Editing an antibody against a bacterial Smr domain

The target is a bacterial Smr domain-containing protein, and the sequence used here may represent just one domain of it. The binding site is mostly helical surface, with some adjoining loop, and it mixes hydrophobic and charged side chains. The binder is an antibody Fv, made of heavy-chain and light-chain variable domains.

Target sequence: MRRNEHQSKRIKVQDEIRLRQLTVDEALFRLEQYLHDAFMAGLIQVIVIHGKGTGTLRRAIQKVLAEHPLVKSFRLGEYGEGGAGVTIVQLADK

Starting design: VH: QVQLQQPGAELVKPGASVKLSCKASGYDFTRSYMNWVKQRPGQGLEWIGNIFPLIGKTNYNEKFKRKATLTVDTSSSTAYMQLSSLTSDDSAVYYCVREGYIFSVDAYWGQGTLVTVSA VL: DIVMTQAAPSVSVTPGESVSISCRSSKSVLLLDEYTMLYWFLQRPGQSPQLLIYRASNRASGVPDRFSGSGSGTAFTLRISRVEAEDVGVYYCLQTGVLPYTFGAGTKLELK

Backbone model:
Amino acid sequence: MRRNEHQSKRIKVQDEIRLRQLTVDEALFRLEQYLHDAFMAGLIQVIVIHGKGTGTLRRAIQKVLAEHPLVKSFRLGEYGEGGAGVTIVQLADK
Amino acid sequence: QVQLQQPGAELVKPGASVKLSCKASGYDFTRSYMNWVKQRPGQGLEWIGNIFPLIGKTNYNEKFKRKATLTVDTSSSTAYMQLSSLTSDDSAVYYCVREGYIFSVDAYWGQGTLVTVSA
Amino acid sequence: DIVMTQAAPSVSVTPGESVSISCRSSKSVLLLDEYTMLYWFLQRPGQSPQLLIYRASNRASGVPDRFSGSGSGTAFTLRISRVEAEDVGVYYCLQTGVLPYTFGAGTKLELK
Repeated sequence: MRRNEHQSKRIKVQDEIRLRQLTVDEALFRLEQYLHDAFMAGLIQVIVIHGKGTGTLRRAIQKVLAEHPLVKSFRLGEYGEGGAGVTIVQLADK
Repeated sequence: QVQLQQPGAELVKPGASVKLSCKASGYDFTRSYMNWVKQRPGQGLEWIGNIFPLIGKTNYNEKFKRKATLTVDTSSSTAYMQLSSLTSDDSAVYYCVREGYIFSVDAYWGQGTLVTVSA
Repeated sequence: DIVMTQAAPSVSVTPGESVSISCRSSKSVLLLDEYTMLYWFLQRPGQSPQLLIYRASNRASGVPDRFSGSGSGTAFTLRISRVEAEDVGVYYCLQTGVLPYTFGAGTKLELK
């Protein structure tokens, strides 16, 4: 209900973003754009899909999240959420 | 074409306050920190602080916490800095400077506002 | 606070020759343990500062390739080859890796 209260012309922003197989620079650029758009759309929680890999992309993403003004908190996914391949992000209050 | 418009000059008396404006255009005002920088005549640059317009989050240089107050009006894409209890030490050019987070754009500087504090 | 030191307050160079300007930080200026948040600016007389180099080694748009930045850790260098009259001004380094952001005191480039 809450996420569906927007007008018929609402901007569609998904509550997840896929950043797998991107360079760190490209992934962080897209993440910054996405966090702003998600916050503006009123989302409270979003899922960042980065994959496991060597951990390089995951670590870069989480370091950005730790210092981002629009991020309240974050954690790795648990079993059933995508595990270490995803980060669950709580966005700042409006 | 990013533009940061600042008034050219402000003449103010000691003890008064002044509110400096920085009107932004050519980009999304809410996506970038806006920074403020002081330059006394013939001297170097000092960072005063910044503000993230979307949520009003501020960071201040300790030197300026009691001197400067940063605010924004997102509806007009304008950043403000109020300087209080003015003294001759506050006579300087004050720049607004846009800065992206890690990978965003070049730092863009306004042309600066010359504040002159005189009796 | 991180102290940014530009040891030379001025440098003199013959037009057409090369010059290097140094900047040292009192501590690491890495953001996220990866990004060297070191900037170089040129301020010509009567003008606002102009960005030359961001993140230690990346030229800003429109900056000639005779400007280059290098360095890591706490020691950074701006190199200017084939110096021209338009390069005269004061060069500042800035770190934005740690709050508060801090500038070097500047190095004035003069022509001989």

Residues are numbered sequentially along each chain, without an antibody numbering scheme. All structures and binding outcomes here are predictions from modeled interfaces, not measurements. Each step edits the incumbent, the best design so far, and is compared with it.

Q: Heavy-chain I102, in CDR-H3, only grazes target E32 and V64. What does I102E do?

A: The variant is expected to be a weaker binder and is set aside. It has no reliable pose, so its contacts are unknown. A plausible reason is that an acid fits poorly between another acid and a hydrophobic valine.

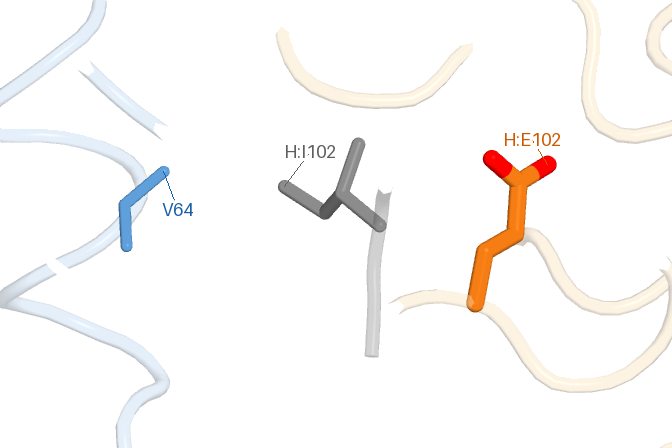
Heavy-chain I102E is overlaid on the earlier design's pose near target V64, with the old side chain gray, the new one orange and target residues blue. Each close-up shows one of several predicted models, with close polar atoms joined by dashes; the discussion ignores those that don't recur across predictions.

Q: Heavy-chain F52, in CDR-H2, rests against target P69 and L70. How does F52Y compare?

A: Predicted binding is about the same, so F52 stays. Tyrosine lies against the same loop residues, which suggests that the ring does the work and the hydroxyl adds little.

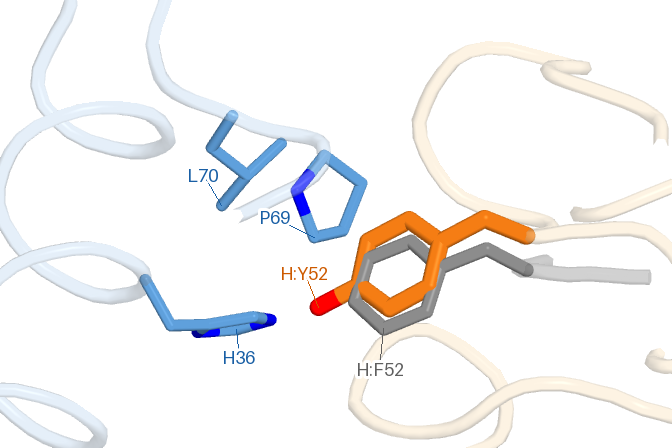
Heavy-chain F52Y is shown with target H36, P69 and L70.

Q: Heavy-chain F52 covers target P69 and L70, while heavy-chain Y101, in CDR-H3, leans on target E32. What follows from F52I + Y101K?

A: A much weaker binder is expected, and both edits are dropped. No trustworthy pose emerges. Lysine could in principle pair with E32, but removing both aromatic rings may cost too much packing. The loss cannot be assigned to either edit alone.

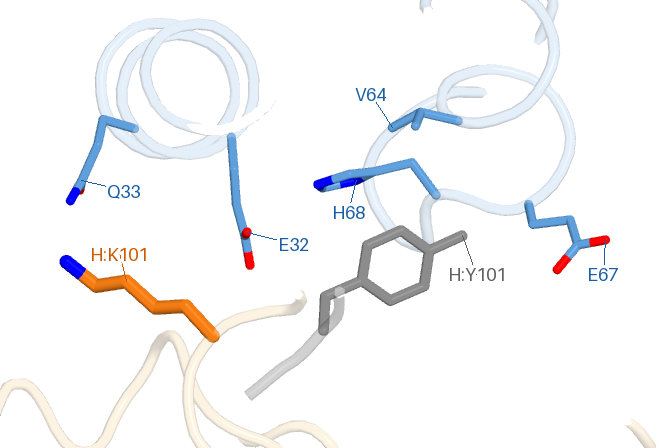
Heavy-chain Y101K is overlaid on the earlier design's pose, with target E32, Q33, V64, E67 and H68.

Q: Light-chain L31, in CDR-L1, just brushes target E67. What happens with L31F?

A: This variant is expected to be a stronger binder and becomes the incumbent. Phenylalanine settles against target V64 and E67. The larger, flat side chain probably covers helix surface that leucine could hardly reach.

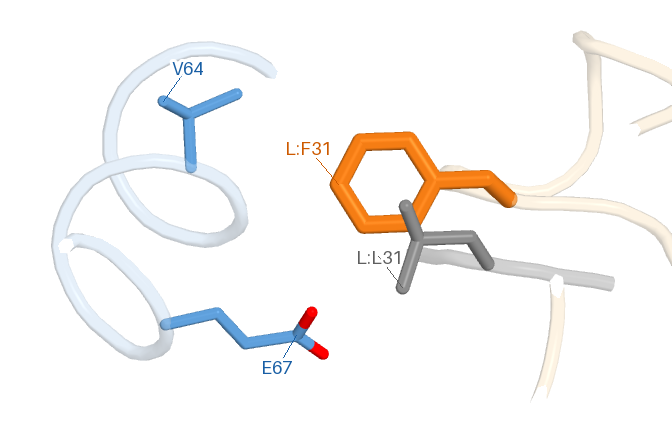
Light-chain L31F is shown with target V64 and E67.

Q: Heavy-chain I55, in CDR-H2, sits against target F39, P69 and L70. What comes of I55V?

A: The prediction is a stronger binder, and V55 is carried forward. Valine keeps the same partners, and light-chain Y35 regains its starting contact with target L28. The shorter side chain may let the antibody seat more comfortably, though the local contacts do not explain the gain.

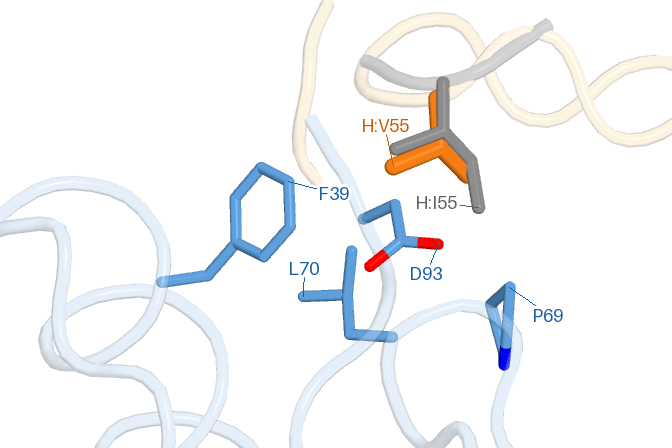
Heavy-chain I55V is shown with target F39, P69, L70 and D93.

Q: Light-chain Y35, in CDR-L1, hydrogen-bonds to target D25 and lies against target L28. How does Y35R fare?

A: It is expected to be a weaker binder, so tyrosine stays. Arginine forms a salt bridge with D25 but gives up L28, while heavy-chain I102 picks up target V64. The charge pair apparently cannot replace a residue that serves both a polar and a hydrophobic neighbor.

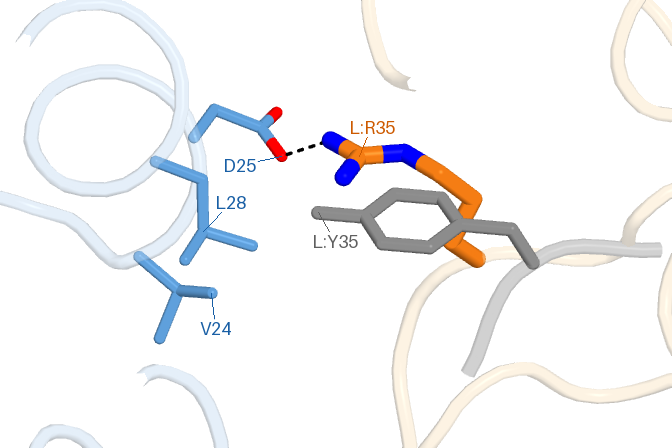
Light-chain Y35R is shown with target V24, D25 and L28.

Q: Heavy-chain Y33, in CDR-H1, presses against target P69. What is the effect of Y33L?

A: A weaker binder is expected, and the incumbent stands. Leucine makes no lasting contact with the target. The light chain finds new contacts with target V24, A60 and V64, but heavy-chain F103 loses target F29 and light-chain Y35 loses target L28. Aromatic rings pack well against proline, and this one may help position the whole interface.

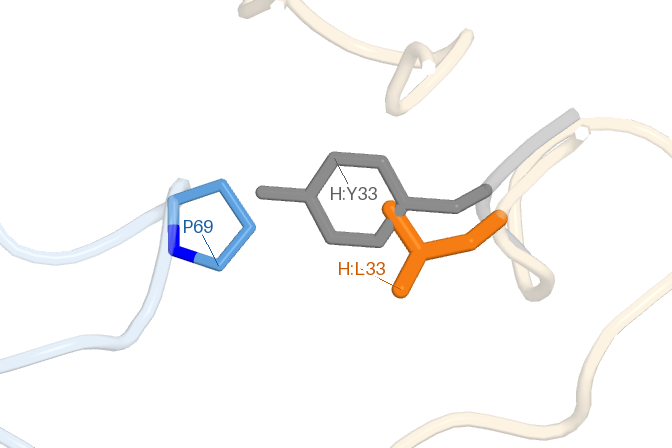
Heavy-chain Y33L is shown with target P69.

Q: Heavy-chain F103, in CDR-H3, nestles against target D25, L28 and F29. What about F103D?

A: The result is expected to be a much weaker binder, and the edit is discarded. The complex cannot be modeled with confidence. Aspartate probably leaves L28 and F29 uncovered while bringing a negative charge close to D25.

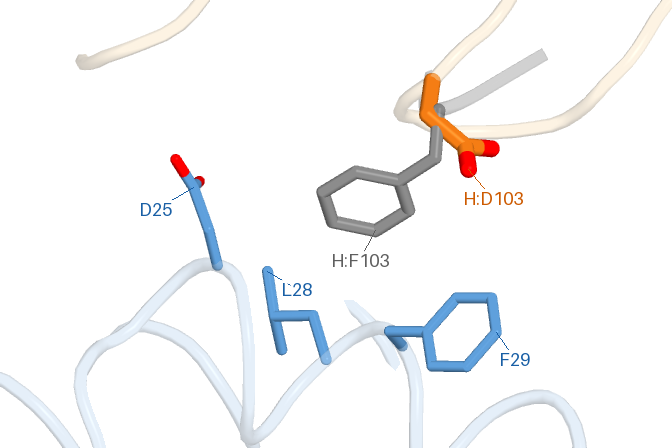
Heavy-chain F103D is shown with target D25, L28 and F29.

Q: Heavy-chain L54, in CDR-H2, contacts target F39, M40 and L70. Where does L54E lead?

A: It leads to what is expected to be a far weaker binder, so L54 remains. Glutamate still reaches F39 and M40 but loses L70. The likely cost is stripping water from a charged group on a hydrophobic patch that offers it no partner.

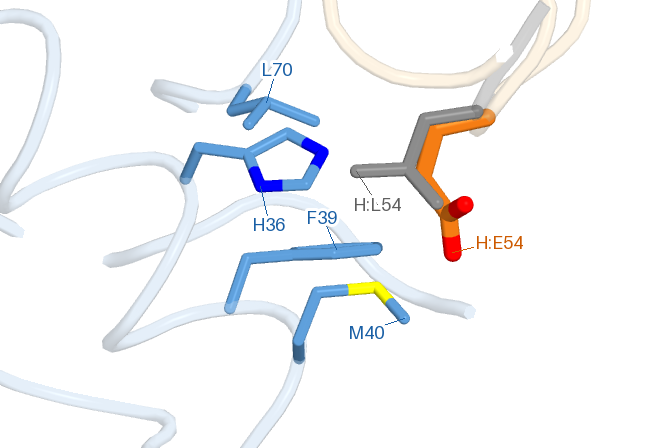
Heavy-chain L54E is shown with target H36, F39, M40 and L70.

Q: Light-chain L32, in CDR-L1, lies along target K63 and V64. What does L32I bring?

A: A stronger binder is expected, and I32 joins the incumbent. The contacts are unchanged and do not reveal why. Isoleucine branches closer to the backbone, which may fit the helix better or steady the antibody loop.

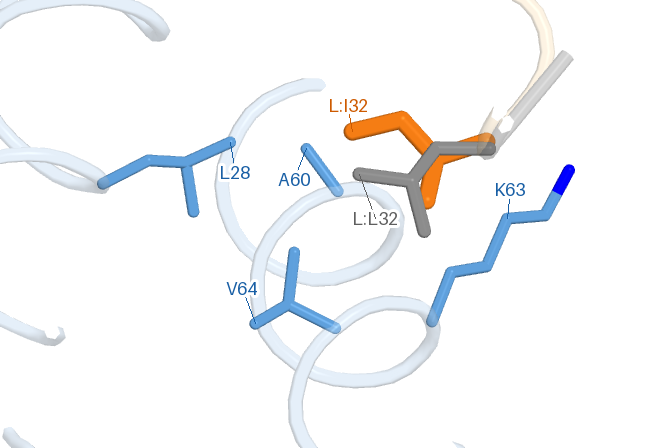
Light-chain L32I is shown with target L28, A60, K63 and V64.

Q: In the incumbent, heavy-chain Y101 touches target E32 and V64. How does Y101F turn out?

A: The variant is expected to bind about as well and is not adopted. Phenylalanine only skims E32, while light-chain I32 gains target A60. The hydroxyl seems dispensable here, although the new contact may offset a small loss.

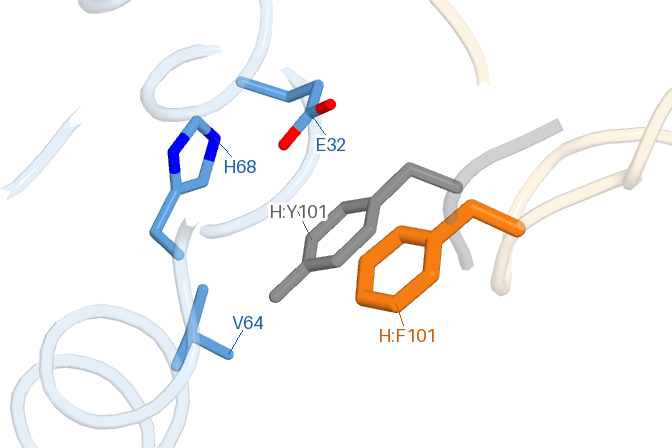
Heavy-chain Y101F is shown with target E32, V64 and H68.

Q: Heavy-chain Y33 meets target P69, and heavy-chain F103 meets target D25, L28 and F29. What does Y33G + F103I give?

A: The pair is expected to make a weaker binder, and neither edit is kept. Glycine has no steady contact, and isoleucine holds only L28. Heavy-chain Y101 and light-chain F31 gain contacts, but heavy-chain F52 loses target L70, light-chain I32 loses target V64, and the salt bridge from light-chain D33 to target K63 breaks. Shrinking both side chains probably shifts the fit, with the share of each unknown.

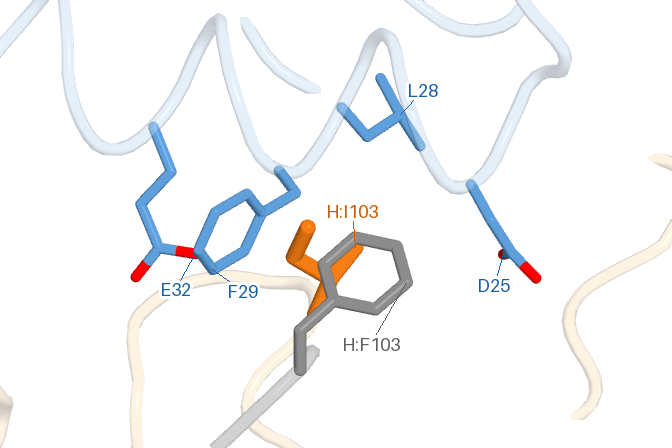
Heavy-chain F103I is shown with target D25, L28, F29 and E32.

Q: With heavy-chain Y33 on target P69 and heavy-chain Y101 on target E32 and V64, what happens with Y33I + Y101T?

A: This design is expected to be a weaker binder, leaving the incumbent in place. Neither new residue stays in touch with the target, probably because both are too short. That agrees with Y33L, but the effect of Y101T is not isolated.

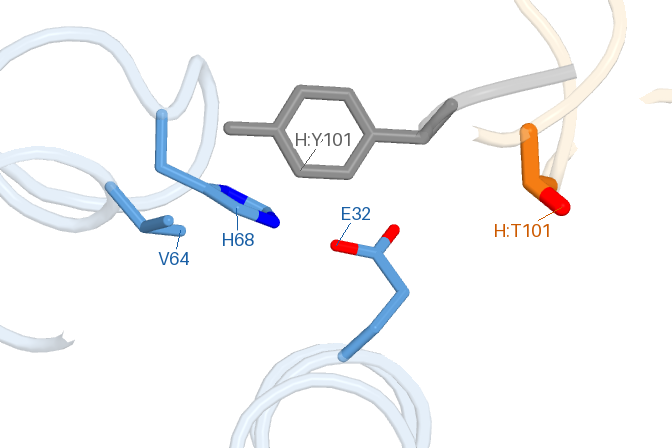
Heavy-chain Y101T is shown with target E32, V64 and H68.

Q: Heavy-chain E99 and V105, both in CDR-H3, make no steady contact with the target. What does E99L + V105T do?

A: Together they are expected to give a stronger binder, and both enter the incumbent. Neither new residue engages the target, though light-chain F31 now rests on target E67 again. The effect may be indirect, through the shape of CDR-H3 or the removal of a negative charge, and neither edit can take the credit alone.

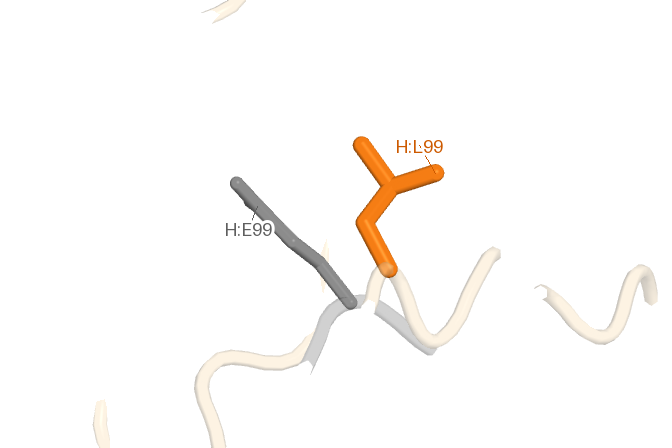
Heavy-chain E99L is shown, with no target residue close enough to draw.

Q: Heavy-chain S32, in CDR-H1, has no regular partner on the target. How does S32Y compare?

A: Expected binding is essentially unchanged, and serine stays. Tyrosine finds no partner either, although light-chain Y35 adds packing against target D25. The extra bulk presumably falls outside the interface.

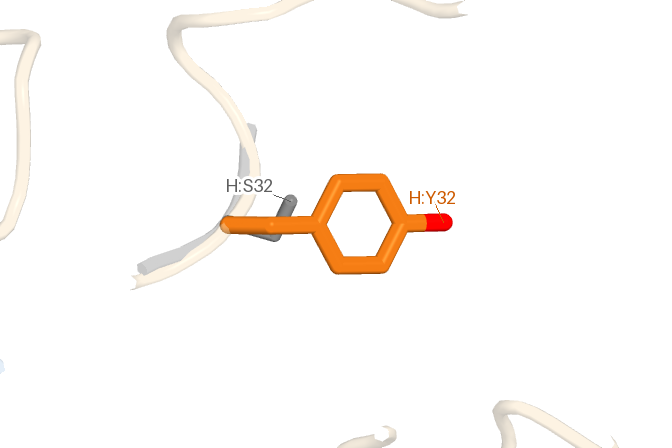
Heavy-chain S32Y is shown, with no target residue near enough to appear.

Q: Heavy-chain T30, in CDR-H1, hydrogen-bonds to target H36, and heavy-chain Y101 leans on target E32. What results from T30I + Y101F?

A: A weaker binder is expected, so both edits are left behind. Isoleucine touches H36 but cannot hydrogen-bond through its side chain, and phenylalanine has no steady contact. Heavy-chain R31 loses its hydrogen bond to H36 and its salt bridge to target D37, and light-chain F31 leaves target E67. Since Y101F alone was neutral on an earlier incumbent, T30I is the likelier cause, perhaps by disturbing this polar network.

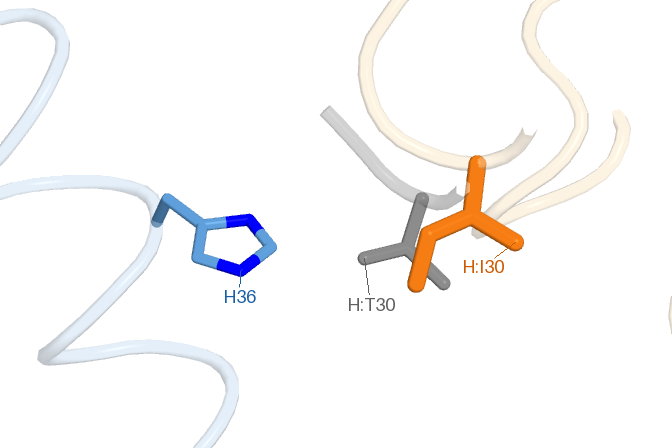
Heavy-chain T30I is shown with target H36.

Q: Heavy-chain F103 still sits on target D25, L28 and F29. What is the outcome of F103L?

A: It is expected to be a comparable binder, and F103 is retained. Leucine keeps D25 and F29 but loses L28, while light-chain I32 gains target A60 and light-chain Y35 packs against D25. Set beside F103D, this suggests that hydrophobic bulk matters more here than an aromatic ring.

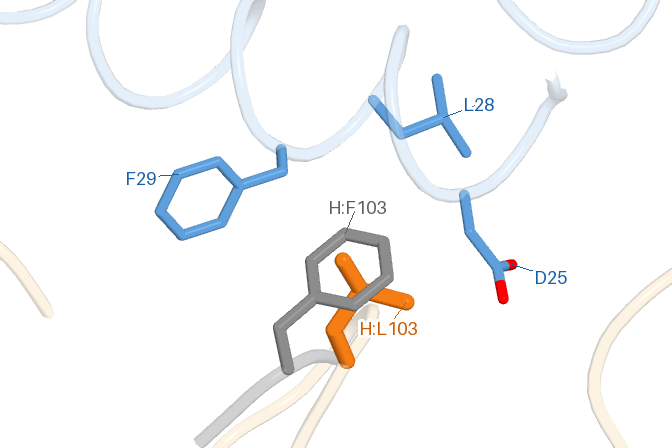
Heavy-chain F103L is shown with target D25, L28 and F29.

Q: Heavy-chain F103 contacts target D25, L28 and F29, whereas light-chain Y101, in CDR-L3, has no steady contact. What about heavy-chain F103L + light-chain Y101H?

A: Predicted binding stays about level, and the incumbent holds. Leucine again touches D25 and F29, and histidine does not engage the target. Heavy-chain Y101 gains target V64, and light-chain I32 gains target A60. As F103L alone was also neutral, the light-chain edit appears to matter little.

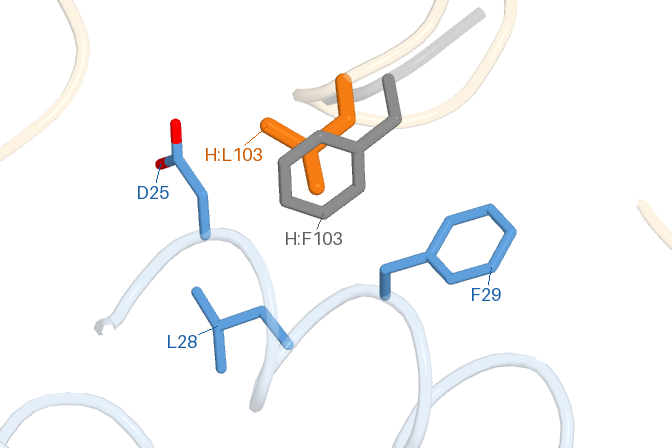
Heavy-chain F103L from this paired edit is shown with target D25, L28 and F29.

The best design overall carries heavy-chain I55V + E99L + V105T and light-chain L31F + L32I. It is expected to be a much stronger binder than the starting design, and its interface is predicted with confidence.

Final design: VH: QVQLQQPGAELVKPGASVKLSCKASGYDFTRSYMNWVKQRPGQGLEWIGNIFPLVGKTNYNEKFKRKATLTVDTSSSTAYMQLSSLTSDDSAVYYCVRLGYIFSTDAYWGQGTLVTVSA VL: DIVMTQAAPSVSVTPGESVSISCRSSKSVLFIDEYTMLYWFLQRPGQSPQLLIYRASNRASGVPDRFSGSGSGTAFTLRISRVEAEDVGVYYCLQTGVLPYTFGAGTKLELK

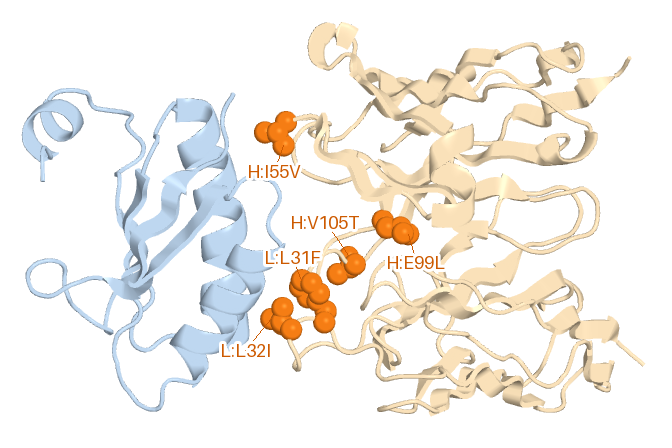
The whole final complex is shown with the target pale blue, the binder pale orange and side chains that differ from the start as orange spheres.

What does this target want from a binder? On the patch formed by target F39, M40, P69 and L70, the predictions favor aromatic rings at heavy-chain 33 and 52, leucine at heavy-chain 54 and a compact valine at heavy-chain 55. Near target D25, L28 and F29, they favor phenylalanine or leucine at heavy-chain 103 and tyrosine at light-chain 35. Along target K63, V64 and E67, they favor phenylalanine at light-chain 31 and isoleucine at light-chain 32, next to the salt bridge from light-chain D33.

The models also support keeping heavy-chain T30 and R31 as polar partners for target Q33, H36 and D37, a ring at heavy-chain 101, and the heavy-chain pair L99 and T105 away from the contact surface. They argue against acids at heavy-chain 54, 102 or 103, against shrinking heavy-chain Y33, and against trading the packing of light-chain Y35 for a salt bridge.